# Nanobody mutants against a Mycobacteriales nitroreductase

The target is a deazaflavin-dependent nitroreductase family protein from Mycobacteriales.

Target sequence: MIKEFRENAGKVAGAYAGVDLILLTTIGAKSGKPHTTPLGPCYRGDTMYVSSFIEDKYPAWWYNIKANPQVRIEFRNKTHQGAGKVLEGVDYDEFAAWVLANNPLLADFQSKVERPIPLVVLTIAGEG

Starting nanobody, numbered sequentially along the chain: QVQLVESGGGSVQAGGSLRLSCAASGTISSLLLIGWFRQAPGKEREGVAALTSTGRTAYYADSVKGRFTVSLDNAKNTVYLQMNSLKPEDTALYYCAALRPGDFPYFPPDNIDYWGQGTQVTVSA

Backbone model:
């Protein structure tokens, strides 16, 4: 996955042709070391967000961003510095309502689990 | 664990139709995505279609959009691929594939948790 991403300018072929992936690098909450995960970015207008389809826990990158919002984003063969914001409280409720109405894959997954899906907004430095 | 068994392959003339079946030996609701790949001789295995385990949302490769339909029968624990307007380039070994829940919800071949044995589809001109 990571090797194919880097060798193909950030694209992965298959039934989902044209889907861009990112490599998200976070700072380990305990270790302080980098942790890189391939994720499928989602969009609400110009806002990039990510979630997870893990049923029984939140992913490591969620905890890492909550502890340190600094991230690195590799997208379309370019590397960017940026920040992640873990949505909570009223901000989560508003954004989640939109996601469940507009993102069928995440809506299907949320219907299967009691745990609220994690929602993290990603912002690339120098773009806002 | 989930086992996947395909059936329904065969030979048809161009313009014809076939329906492939994938019977699962486990609860489909425990999966994230179920779908179909194909491999023609001398080619890489490529994604054809995928379906969420609820059956509500389907994804298709551009080459089959409008011709193929993926669906779920919960009562039979079976996923179908209806193939219409078949072309000679659809000739391939067709595999059922499934993905468990995780961080990456997309259906590339190297991310698949379960594979079926494959069923041959041959489309003559």

All structures and binding effects described here are predicted by computation, not measured.

1. Swapping T52→H and T54→Y in the nanobody's CDR2 is expected to reduce affinity sharply. Both threonines hydrogen-bond to and rest against the target's helical D108, whereas the mutant cannot be placed on the target reliably. Rings may be too bulky here, though neither swap can be blamed alone. The starting design remains the baseline.

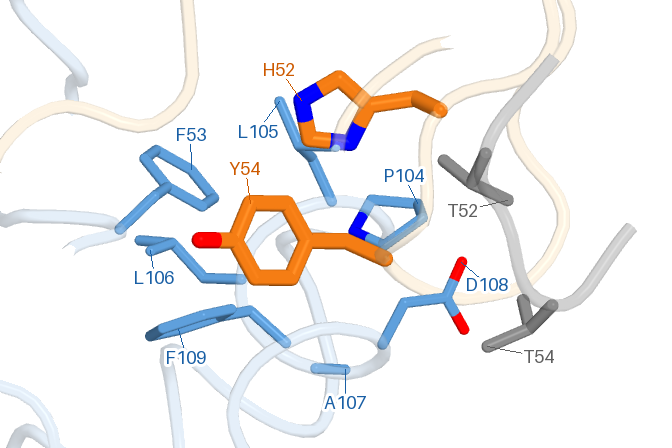
T52→H and T54→Y overlaid on the baseline pose near target D108, with old side chains gray, new ones orange and target residues blue. Dashes in these pictures mark polar contacts in a single prediction; the text follows the consensus of the predictions, so the two can differ.

2. With Y106→M in CDR3, expected affinity is essentially unchanged. Methionine lies against target Y16 and L21 as tyrosine does, suggesting that a flexible hydrophobic chain can stand in for the ring. The pose shifts, and binder Y59 loses target Y16. The baseline keeps tyrosine.

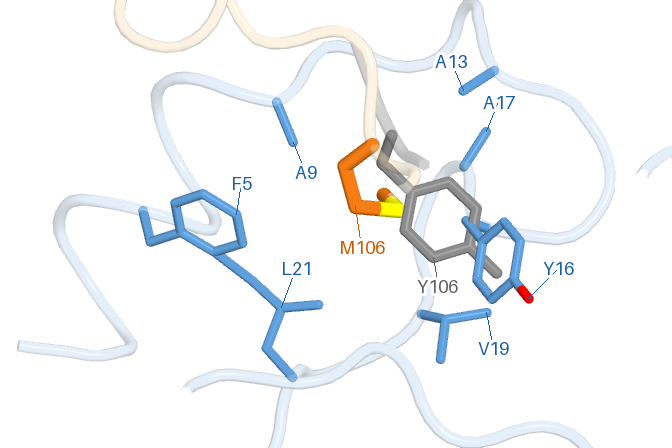
Y106→M with target Y16, V19 and L21.

3. A large drop in affinity is expected from L32→D in CDR1. Leucine sits against target F53, and with aspartate no dependable binding pose emerges. Burying a carboxylate beside an aromatic ring probably costs water contacts that nothing replaces. Leucine stays.

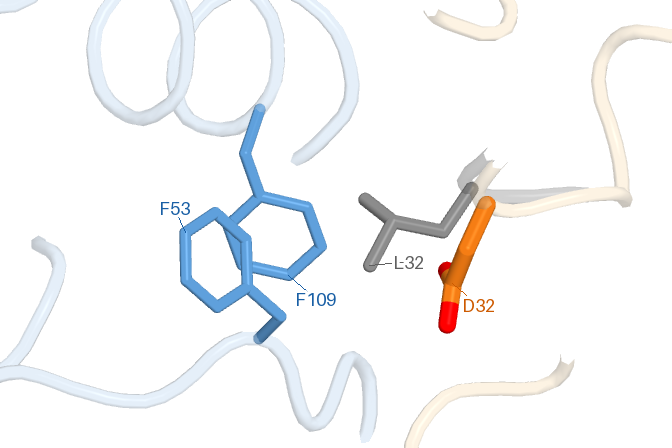
L32→D overlaid on the baseline pose, beside target F53 and F109.

4. The CDR3 swap F104→N is expected to enhance affinity. Phenylalanine packs against target M1 and L21, while asparagine only grazes these and target P38, L39 and G40. Binder F107 also loses target Y16, so the contacts do not readily explain the gain. A smaller, polar side chain may fit better beside the target's strand. This mutant becomes the baseline.

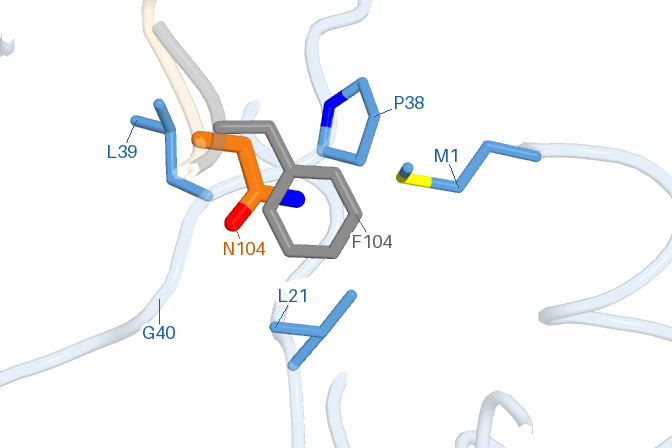
F104→N among target M1, L21, P38, L39 and G40.

5. Pairing T54→E in CDR2 with G102→I in CDR3 is expected to reduce affinity greatly. In the baseline, T54 hydrogen-bonds to target D108 and touches K112, while G102 bonds backbone to backbone with target F53 and I54. The mutant has no trustworthy pose. Glutamate could repel D108, or isoleucine could crowd the backbone pairing. Neither is kept.

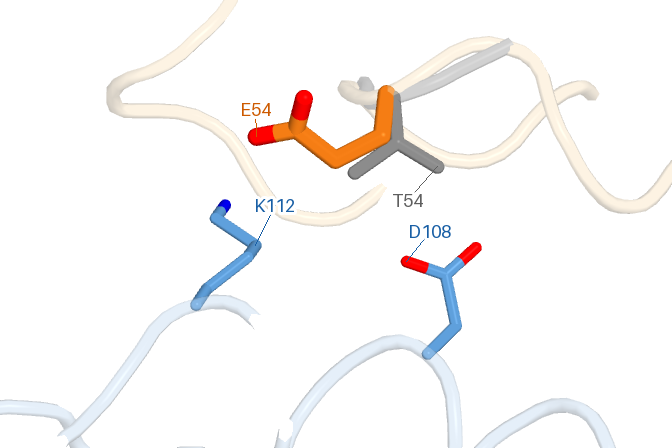
T54→E overlaid on the baseline pose, near target D108 and K112.

6. Affinity is expected to fall with P109→H in CDR3. Neither residue touches the target consistently, but the pose moves. Binder L33 and P101 gain contacts with target L105 and F53, respectively, while binder D103, P105 and P108 lose target T37, L105 and V12. Proline's rigid ring may hold the loop in shape for its neighbors, and it stays.

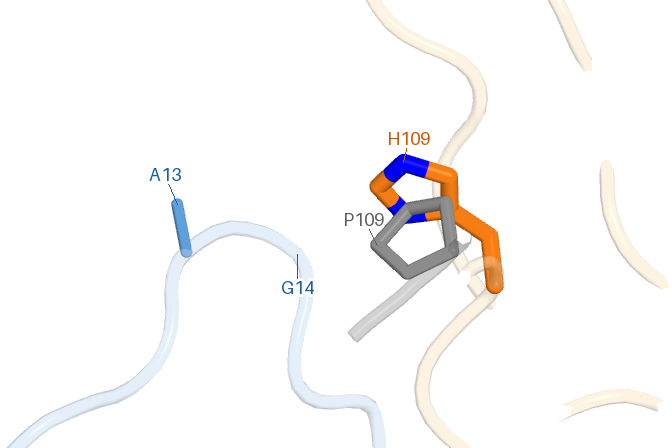
P109→H near target A13 and G14.

7. Swapping L33→M in CDR1 is expected to enhance affinity. Leucine has no lasting contact with the target, whereas methionine just reaches target L105, which binder Y59 now packs against too. The longer, flexible chain plausibly helps fill the space around this hydrophobic helix residue. M33 joins the baseline.

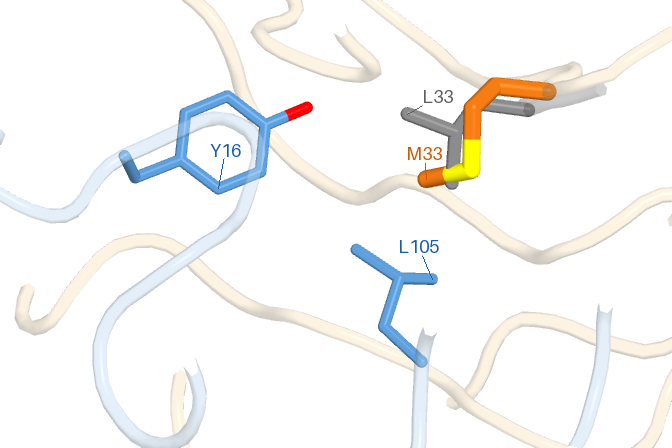
L33→M with target Y16 and L105.

8. For P105→G in CDR3, the expectation is reduced affinity. Proline nestles against target F53 and L105, which glycine hardly reaches. Binder Y59 loses target L105, and binder D103 loses both its packing on target L39 and its hydrogen bond to target S52. Removing the ring probably sacrifices hydrophobic surface and loop stiffness together. The swap is dropped.

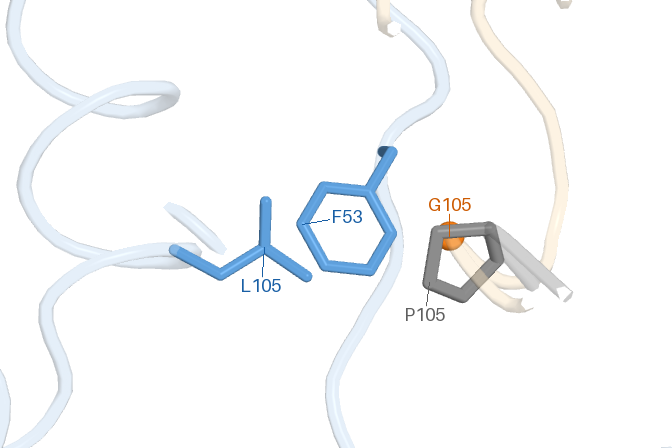
P105→G beside target F53 and L105.

9. Together, T57→I in CDR2 and D110→S in CDR3 are expected to enhance affinity. Position 57 trades a hydrogen bond to target D108 for packing across target P104, L105 and D108, although binder Y59 loses L105. Serine hydrogen-bonds to target E4, where aspartate has no stable contact and would face a like charge. Either change could account for the gain, and both enter the baseline.

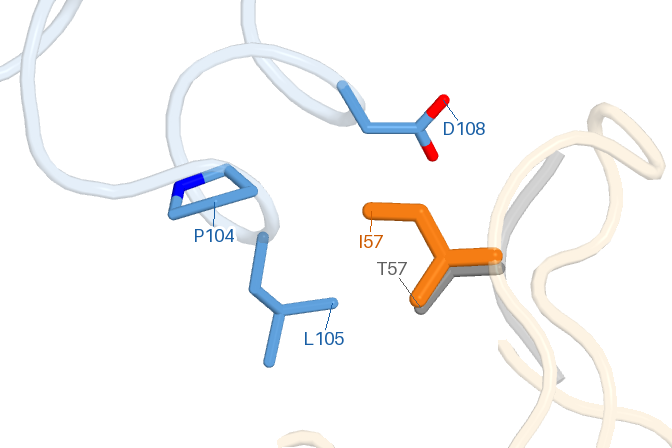
T57→I against target P104, L105 and D108.

10. The CDR2 swap A50→E is expected to reduce affinity steeply. Alanine only brushes target Y16, while glutamate packs against it and forms a hydrogen bond. The pose shifts, however. Binder M33 and T52 gain target L105, and binder R56 gains target P104, but binder T54, R56 and I57 lose target K112, S111 and P104, respectively. The new bond apparently cannot pay for accommodating a long, charged side chain. Alanine stays.

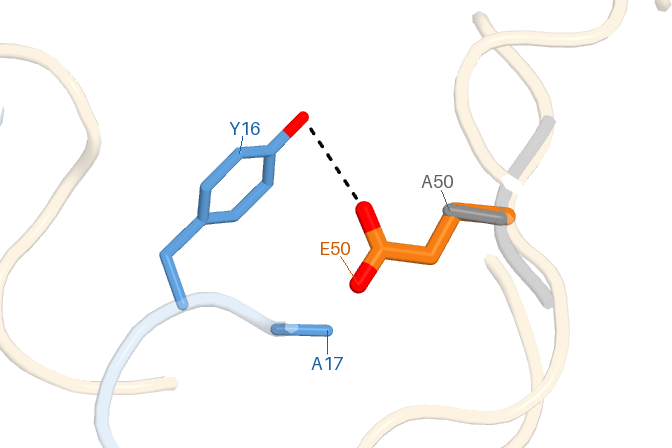
A50→E near target Y16 and A17, with the baseline overlaid on the mutant's pose.

11. Combining Y59→I in CDR2 with D103→H in CDR3 is expected to reduce affinity. Isoleucine preserves the contact with target Y16 and adds target L105. Histidine retains aspartate's packing on target T37 and L39 and its hydrogen bond to target W61, but not the bond to target S52. That loss is a plausible cause, though this mutant cannot separate the swaps. The baseline stands.

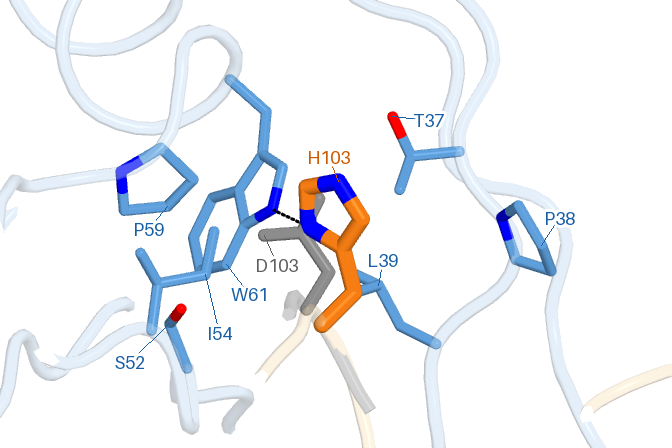
D103→H among target T37, L39, S52 and W61.

12. On its own, D103→H is expected to reduce affinity severely. The pose shifts, and histidine merely skims target F53, giving up aspartate's contacts with target T37, L39, S52 and W61. Binder S110 and N111 also lose target E4 and M1. Both histidine mutants suggest that this site prefers a compact hydrogen-bond acceptor, and Y59→I may have cushioned the loss in the pair. Aspartate is retained.

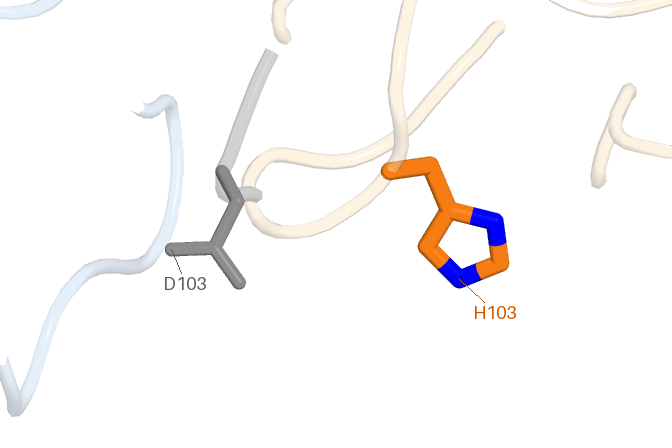
D103→H, with the baseline overlaid on the mutant's pose and no target residue near enough to draw.

13. Much lower affinity is expected when CDR1 takes S29→F and L31→V. Both positions keep their backbone hydrogen bonds to target K112, yet the pose shifts and binder D103 and N111 lose target T37 and M1. The new side chains may reshape CDR1 and tilt the nanobody, but their separate effects are unknown. Both are discarded.

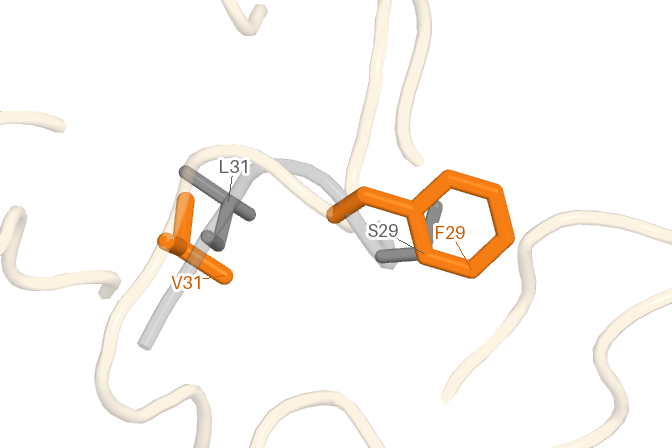
S29→F and L31→V, with the baseline overlaid on the mutant's pose and no target residue near enough to draw.

14. The mutant with L31→I in CDR1 and P101→L in CDR3 is expected to lose a great deal of affinity. Position 31 still bonds through its backbone to target K112, and position 101 still touches target E55. Binder L32 and T54 lose target F109 and K112, while binder R56 gains packing on target D108 and binder P105 a backbone hydrogen bond with target Y16. These mixed changes hardly explain so large a drop, though altered loop shape might. The baseline is unchanged.

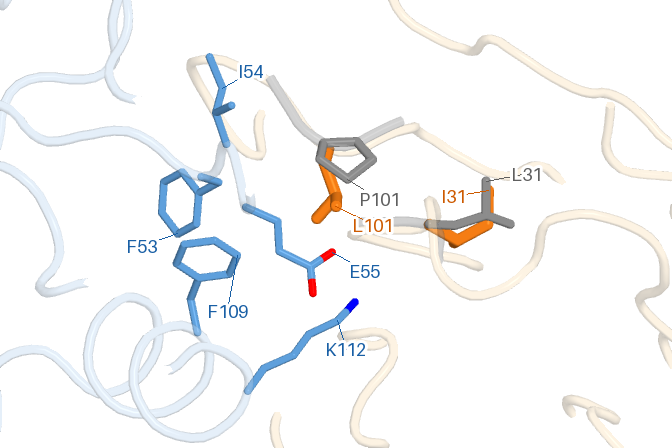
L31→I and P101→L near target F53, E55, F109 and K112.

15. Swapping R56→K in CDR2 is expected to reduce affinity drastically. Arginine forms a salt bridge with target D108 and a hydrogen bond to target S111, whereas lysine only rests against D108. Binder L32, T54 and I57 lose packing on target F109, D108 and P104, though binder D103 gains some on target W61. Positive charge alone seems insufficient, probably because arginine's broad guanidinium group can span both partners. Arginine stays.

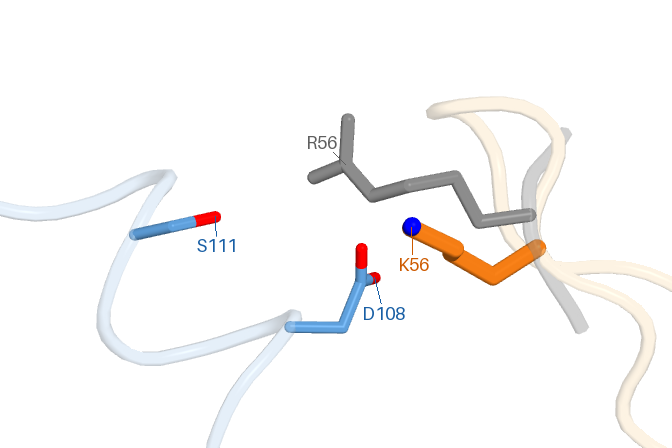
R56→K beside target D108 and S111.

The best design overall is mutant 9, carrying L33→M, T57→I, F104→N and D110→S. Its interface is modelled with confidence, and its expected affinity is far above that of the starting nanobody.

Final sequence: QVQLVESGGGSVQAGGSLRLSCAASGTISSLLMIGWFRQAPGKEREGVAALTSTGRIAYYADSVKGRFTVSLDNAKNTVYLQMNSLKPEDTALYYCAALRPGDNPYFPPSNIDYWGQGTQVTVSA

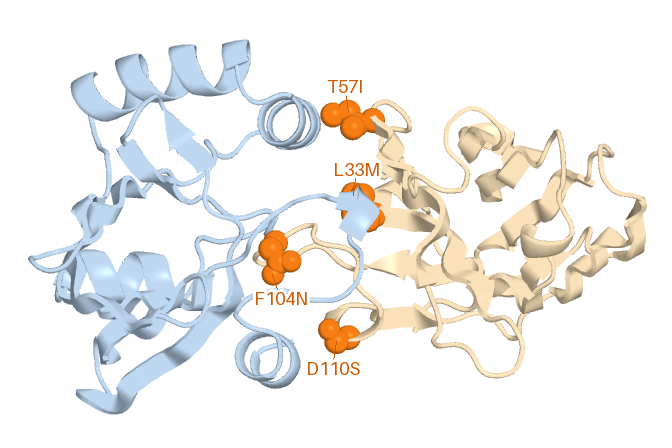
The final complex, with the target pale blue, the nanobody pale orange and side chains that differ from the start as orange spheres.

Against this target, the predictions favor small hydroxyl side chains at binder 52 and 54 facing target D108, with arginine at 56 linking target D108 and S111. They favor hydrophobic residues around target F53, P104, L105 and F109, supplied by binder L32, M33, I57 and P105. In CDR3, the preferred arrangement pairs G102 with the backbone of target F53 and I54, and D103 with target S52 and W61. Beside them, N104 hydrogen-bonds to the backbone of target P38 in the final model, and neutral S110 to target E4. Binder 106 accepts tyrosine or methionine against target L21.

The predictions disfavor acidic residues at binder 32 and 50, lysine at 56, histidine at 103, and replacing P105 with glycine or P109 with histidine. Evidence from paired swaps also cautions against bulky rings near target D108 and against altering binder S29 and L31, whose backbones hold target K112.